Q: The starting design is a 68-residue minibinder against an ACT domain-containing protein.

Target sequence: MEIVHEVTARLENKPGRLAKICSSLAQEKVDIRAVSVMETDGPSVLRFVTSDLEATKRVLTALGTEYKITEVIAAQLDNRTGALAGALERLAEEHINVDYAYVSTASSQGKAVGILHTTNPKRALQILSESTAAPSAEKGSGRRPLHAR

Starting design: GKSRAERIREASLDFLDRYGAANPGAGGAELFAEAVRHQEERYADFPLDGADLDVVIQATFEFIARNA

A model of the two together, with the target as the first chain:
Amino acid sequence: MEIVHEVTARLENKPGRLAKICSSLAQEKVDIRAVSVMETDGPSVLRFVTSDLEATKRVLTALGTEYKITEVIAAQLDNRTGALAGALERLAEEHINVDYAYVSTASSQGKAVGILHTTNPKRALQILSESTAAPSAEKGSGRRPLHAR
Amino acid sequence: GKSRAERIREASLDFLDRYGAANPGAGGAELFAEAVRHQEERYADFPLDGADLDVVIQATFEFIARNA
């Protein structure tokens, strides 16, 4: 897992904007490594990580698309359902704020990419790297804890 | 009944099956662009919101992974 640059681009509720961004990236031979469309208080945004940040910036500038760049944690995830939740719980225990997270299925066989946006990415990376041996206590057990007192 | 998300996902995968067969050299970003364009044309009267577009995006990832 590593710190990478994420681009957040405003879609401005205009049909065709997302398709144009993607086709322009294709023309520049830029690969999309992770992407999600999210709603904010304003228009929807595209959040994505690509194979070529500088080409991505050129594409968005040429299209007149407003964007920001932030640092995020990118992690290859073996278990999409539990791995992201576990990472979020681990960071919450250490009082690290996570503004948003998403998972994209990578083109690599059987592995997903998790993206975490946090206010302290270097510390979050240290915490998550120390816990790379995630608990496997739930391997195939049919039992659930009773929530009784 | 099928939810709107399930219908969009299925239609996206069906389109990508046909597009990929006709365009075997298509790269990943092209597949995203074409899937989004196709669904936006289908839903011109009821434009896709951000959640709908994310369904198209995730279906395209699934297609790429299955055909890697």

How does the binder sit?

A: Its second helix lies along the target's helical stretch from Leu18 to Ala26, with binder Phe32 against target Cys22, Ile32 and Val35. Its third helix covers the target strand around Val35 and Val37 and reaches target Ser104 and Thr105. None of these binders has been made or tested, so structures and binding effects alike are predictions.

Q: Binder Asp54 hydrogen-bonds to target Ser36 and the backbone of Val37, and rests against that valine. What does Asp54 to Tyr do?

A: Predicted binding is greatly reduced, and no reliable pose emerges. The ring is probably too bulky for this close polar contact.

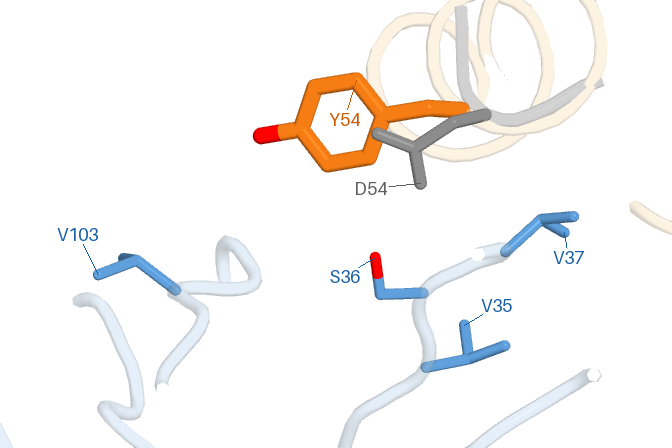
Asp54 to Tyr overlaid on the starting pose, with the old side chain gray, the new one orange, and target residues including Ser36 and Val37 blue. These views use one predicted model apiece and draw its polar contacts as dashes; the text follows the consensus of the predictions, so the two can differ.

Q: What about binder Leu53 to Val? The leucine touches target Leu18 and Val37.

A: This mutant is predicted to bind far worse. Its placement is uncertain, but valine may be too short to bridge those hydrophobic residues.

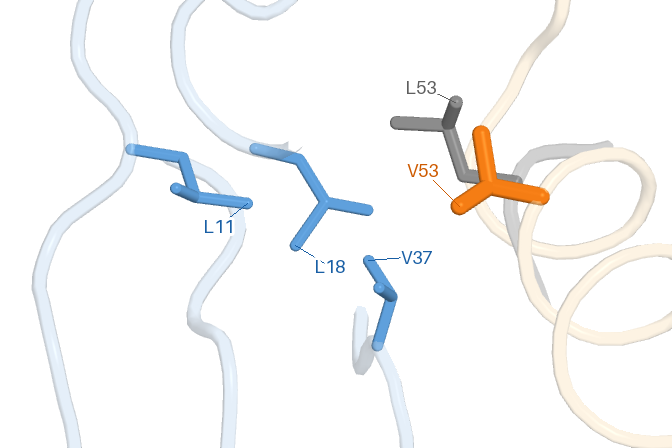
Leu53 to Val beside target Leu11, Leu18 and Val37.

Q: Binder Ala33 sits against target Cys22 and Ser23. How does Ala33 to Leu fare?

A: It is expected to reduce affinity sharply, leaving no convincing complex. The helices likely lie too close for a larger side chain.

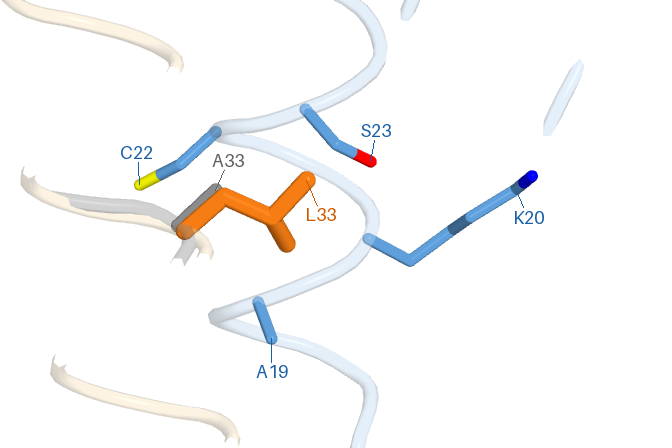
Ala33 to Leu overlaid on the starting pose, near target Cys22 and Ser23.

Q: And binder Ile57 to Leu, where isoleucine meets target Leu18 and Val35?

A: Predicted binding is much reduced, with no dependable pose. The two side chains are the same size, so the position of the branch probably matters.

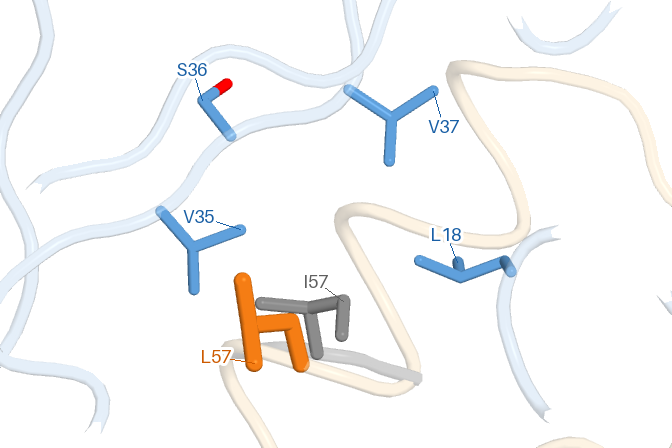
Ile57 to Leu overlaid on the starting pose, near target Leu18 and Val35.

Q: Back at the hydrogen bonds to target Ser36 and Val37, what does Asp54 to Asn do?

A: Predicted binding is improved, and this becomes the working design. Asparagine keeps the same contacts. Elsewhere, binder Asp49 no longer lies close to the like-charged target Glu39, and binder Ile57 loses touch with target Leu18. Shedding negative charge while keeping the shape plausibly suits a strand that carries a glutamate.

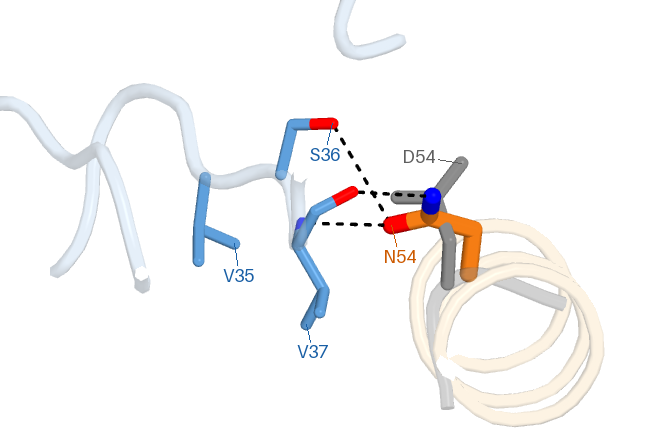
Asp54 to Asn beside target Val35, Ser36 and Val37.

Q: What about binder Ala33 to Thr, facing target Cys22 and Ser23?

A: It is predicted to bind far worse than the working design, and cannot be placed reliably. As with leucine, crowding is the likely cause.

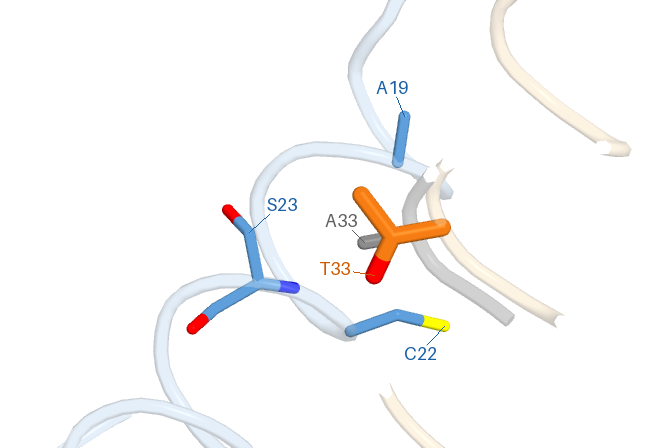
Ala33 to Thr with target Ala19, Cys22 and Ser23.

Q: Binder Gly50 makes a backbone hydrogen bond to target Glu39. What follows from Gly50 to Pro?

A: The substitution is predicted to boost binding greatly, and it joins the working design. Proline trades the hydrogen bond for packing against target Val37 and Glu39. Its rigid ring may also steady the start of the binder's third helix.

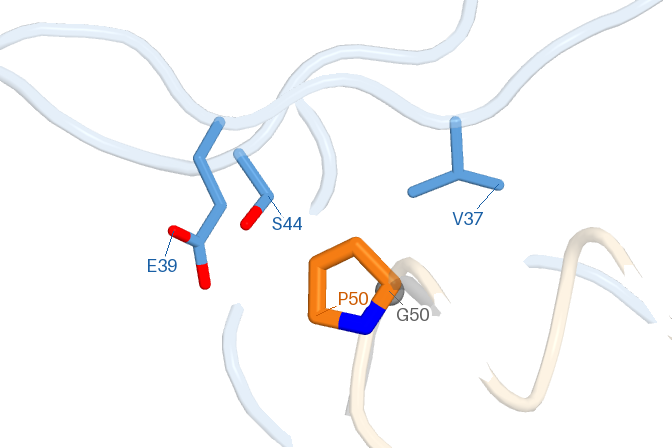
Gly50 to Pro beside target Val37, Glu39 and Ser44.

Q: With that proline against target Val37 and Glu39, how does Pro50 to Trp compare?

A: Predicted binding is severely reduced, and the pose is uncertain. Tryptophan probably overfills the site while giving up proline's backbone restraint.

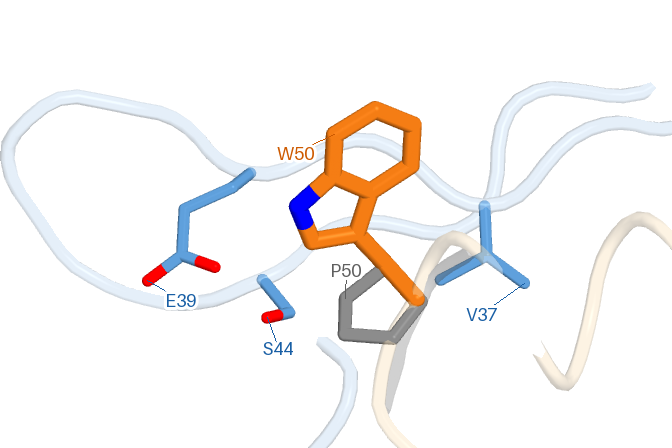
Pro50 to Trp near target Val37, Glu39 and Ser44.

Q: In the working design, Phe61 contacts target Arg33, Ala34, Val35, Ser104 and Thr105. What about Phe61 to Tyr?

A: It is predicted to diminish binding. Tyrosine hydrogen-bonds to target Ser104 and the Val35 backbone, bonds through its own backbone to target Thr105, and reaches target Ala106. However, it leaves target Arg33 and Ala34. The new bonds may not repay the lost packing and the cost of taking a hydroxyl out of water.

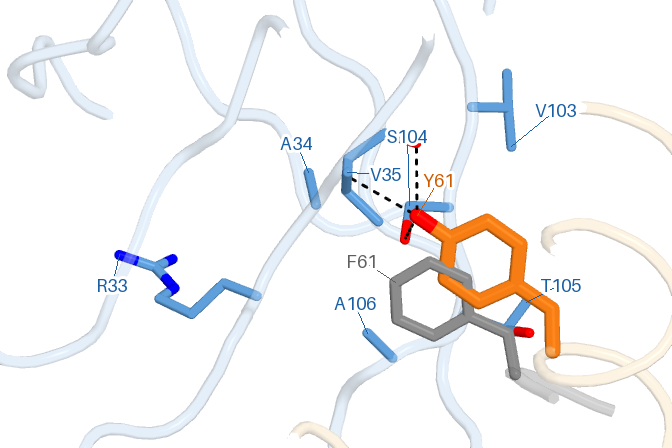
Phe61 to Tyr among target Arg33, Ala34, Val35, Ser104 and Thr105.

Q: And Phe61 to Leu, in that same patch?

A: That mutant is predicted to bind much worse. Leucine retains only target Ser104 and Thr105, and binder Leu53 loses target Val37. A broad ring seems necessary to span both target strands.

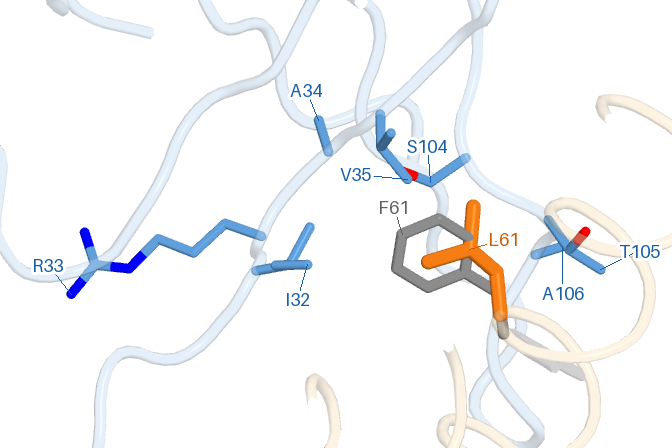
Phe61 to Leu among target Ala34, Val35, Ser104 and Thr105.

Q: Binder Asn54 bonds to target Ser36 and the Val37 backbone. What does Asn54 to Ser do?

A: It is expected to reduce affinity greatly. No trustworthy pose results, though serine is plausibly too short to reach both partners.

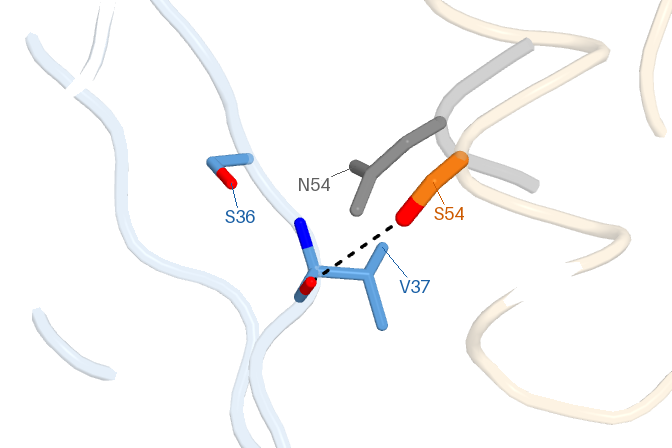
Asn54 to Ser beside target Ser36 and Val37.

Q: Binder Glu40 leans on target Pro15 and hydrogen-bonds to the backbone of target Gly16. How about Glu40 to Asp?

A: Predicted binding is essentially unchanged, so the working design keeps glutamate. Aspartate makes both contacts, which suggests that this target loop accepts either length.

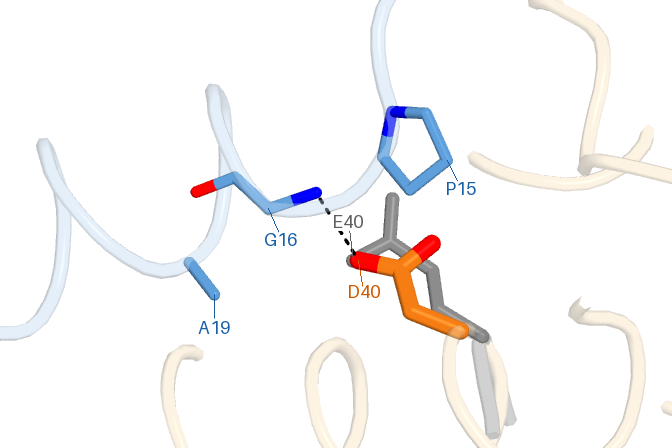
Glu40 to Asp near target Pro15 and Gly16.

Q: What happens with binder Leu53 to Ser, between target Leu18 and Val37?

A: Predicted binding is strongly reduced. Serine touches target Val37 but not Leu18, and binder Phe61 loses target Thr105. Together with the valine mutant, this points to a need for hydrophobic reach.

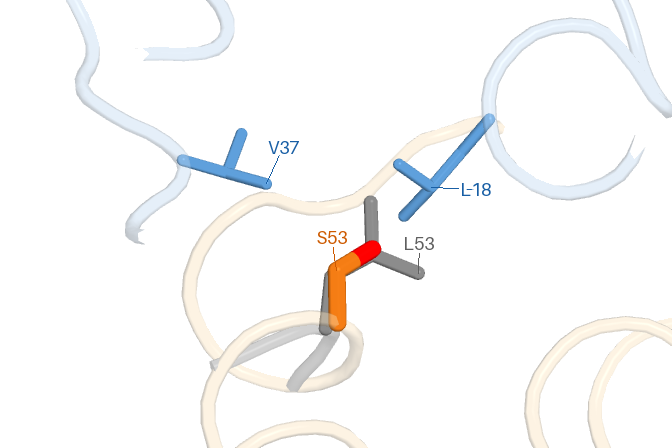
Leu53 to Ser with target Leu18 and Val37.

Q: And binder Glu40 to Ile, at the contact with target Pro15 and Gly16?

A: It is predicted to bind worse. Isoleucine still meets the proline, but its side chain cannot hydrogen-bond to the glycine backbone. Since aspartate keeps that bond, its loss probably explains the difference.

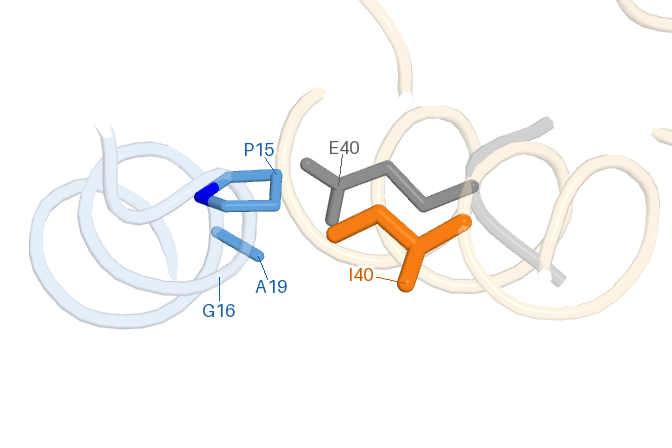
Glu40 to Ile near target Pro15 and Gly16.

Q: What does binder Asn54 to Lys do opposite target Ser36 and Val37?

A: It is predicted to diminish binding sharply, with no well-defined complex. Lysine is long and its side chain cannot accept a hydrogen bond, so it likely cannot reproduce asparagine's fit.

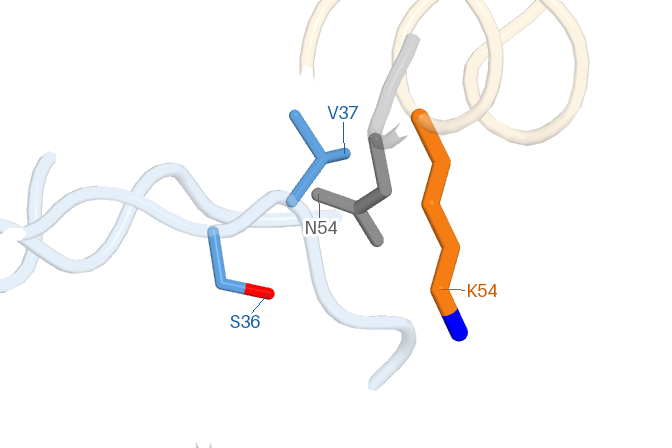
Asn54 to Lys beside target Ser36 and Val37.

Q: Binder Val36 nestles against target Leu18 and Ala19. How does Val36 to Trp fare?

A: This mutant is predicted to bind far worse, and its position on the target is unresolved. The large ring probably cannot fit between the helices.

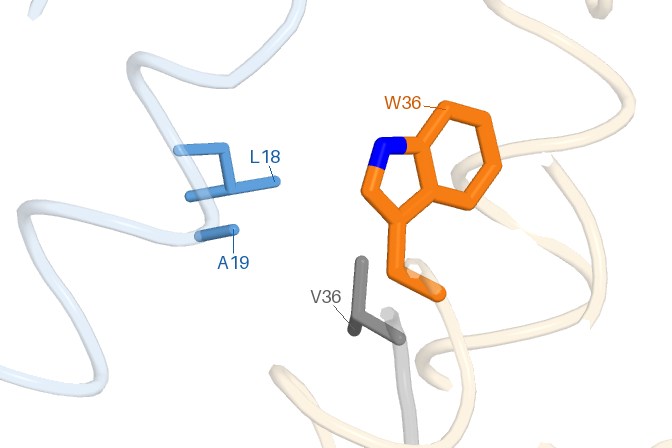
Val36 to Trp with target Leu18 and Ala19.

Q: Binder Gly28 only grazes target Asp31. What about Gly28 to Ser?

A: It is expected to enhance affinity, and the working design takes it on. Serine hydrogen-bonds to target Asp31 and the backbone of target Ile32. It apparently reaches these polar groups without crowding its neighbours.

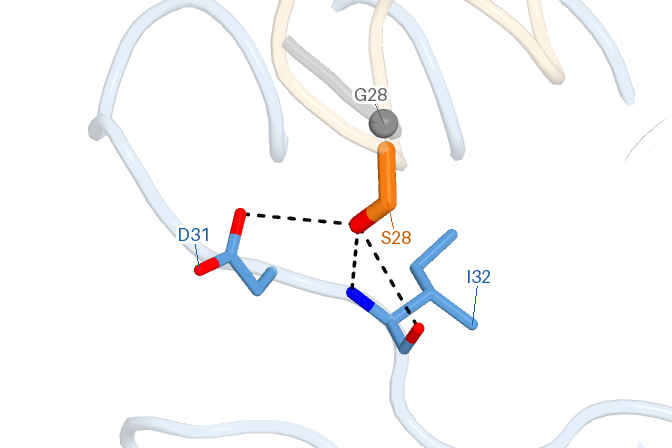
Gly28 to Ser beside target Asp31 and Ile32.

Q: Next door, binder Ala29 touches target Leu25, Ala26 and Ile32. What does Ala29 to Leu do?

A: Predicted binding is greatly reduced. Leucine adds contacts with target Cys22, Val30 and Asp31, and binder Arg37 gains target Ala19. Yet binder Ser28 and Gln58 lose their hydrogen bonds to the backbones of target Ile32 and Val103, respectively, and binder Phe61 loses target Arg33. The extra bulk seems to shift the whole interface.

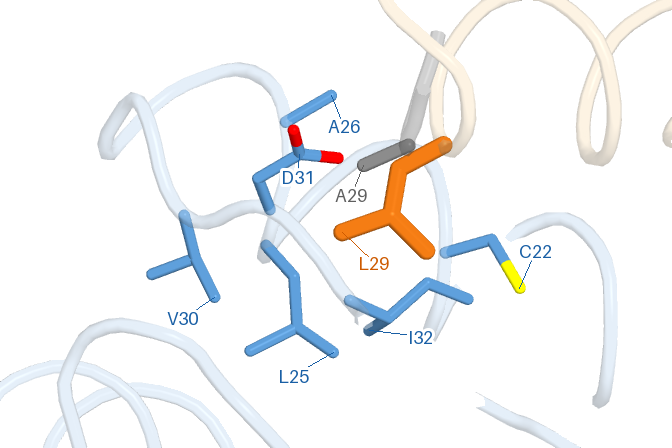
Ala29 to Leu among target Cys22, Leu25, Ala26 and Ile32.

Q: Binder Ala68 rests on target Ser108. How about Ala68 to Gln?

A: Predicted binding is about unchanged, and alanine stays. Glutamine merely brushes target Ala106 and Ser107, so this end of the binder probably contributes little.

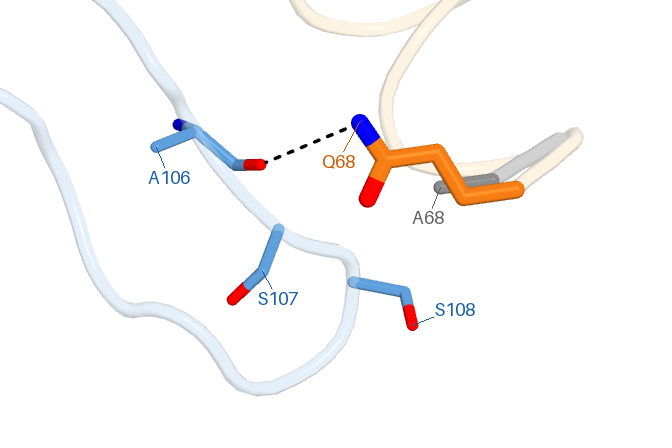
Ala68 to Gln near target Ala106, Ser107 and Ser108.

Q: Which design comes out best overall?

A: The one carrying Gly28 to Ser, Gly50 to Pro and Asp54 to Asn. It is predicted to bind far better than the start, with a confidently modelled interface.

Its sequence: GKSRAERIREASLDFLDRYGAANPGAGSAELFAEAVRHQEERYADFPLDPADLNVVIQATFEFIARNA

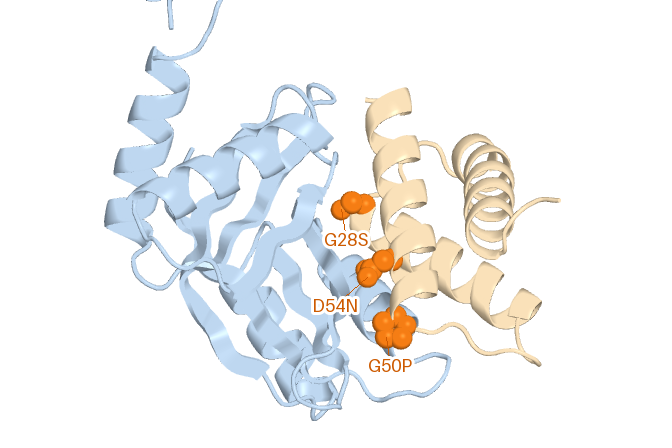
The whole final complex, with the target pale blue, the binder pale orange, and binder Ser28, Pro50 and Asn54 as orange spheres.

Q: What does this target want from a binder?

A: Against the target helix, the predictions favor compact binder side chains: alanine at 29 and 33, and valine at 36. Binder Phe32 packs beside them, though no mutant probes it. Over the target strands, they favor particular hydrophobic shapes, namely binder Leu53, Ile57 and Phe61, with Pro50 starting that helix.

For the binder's polar contacts, they favor a neutral amide at 54 facing the target Val37 backbone, serine at 28 beside target Asp31 and Ile32, and either acidic residue at 40 for the target Gly16 backbone. They argue against adding bulk where the helices meet or at binder positions 50 and 54, shortening the side chains at 53 and 54, and replacing the ring at 61 or adding a hydroxyl to it. Extra contacts do not appear to help when they displace existing ones.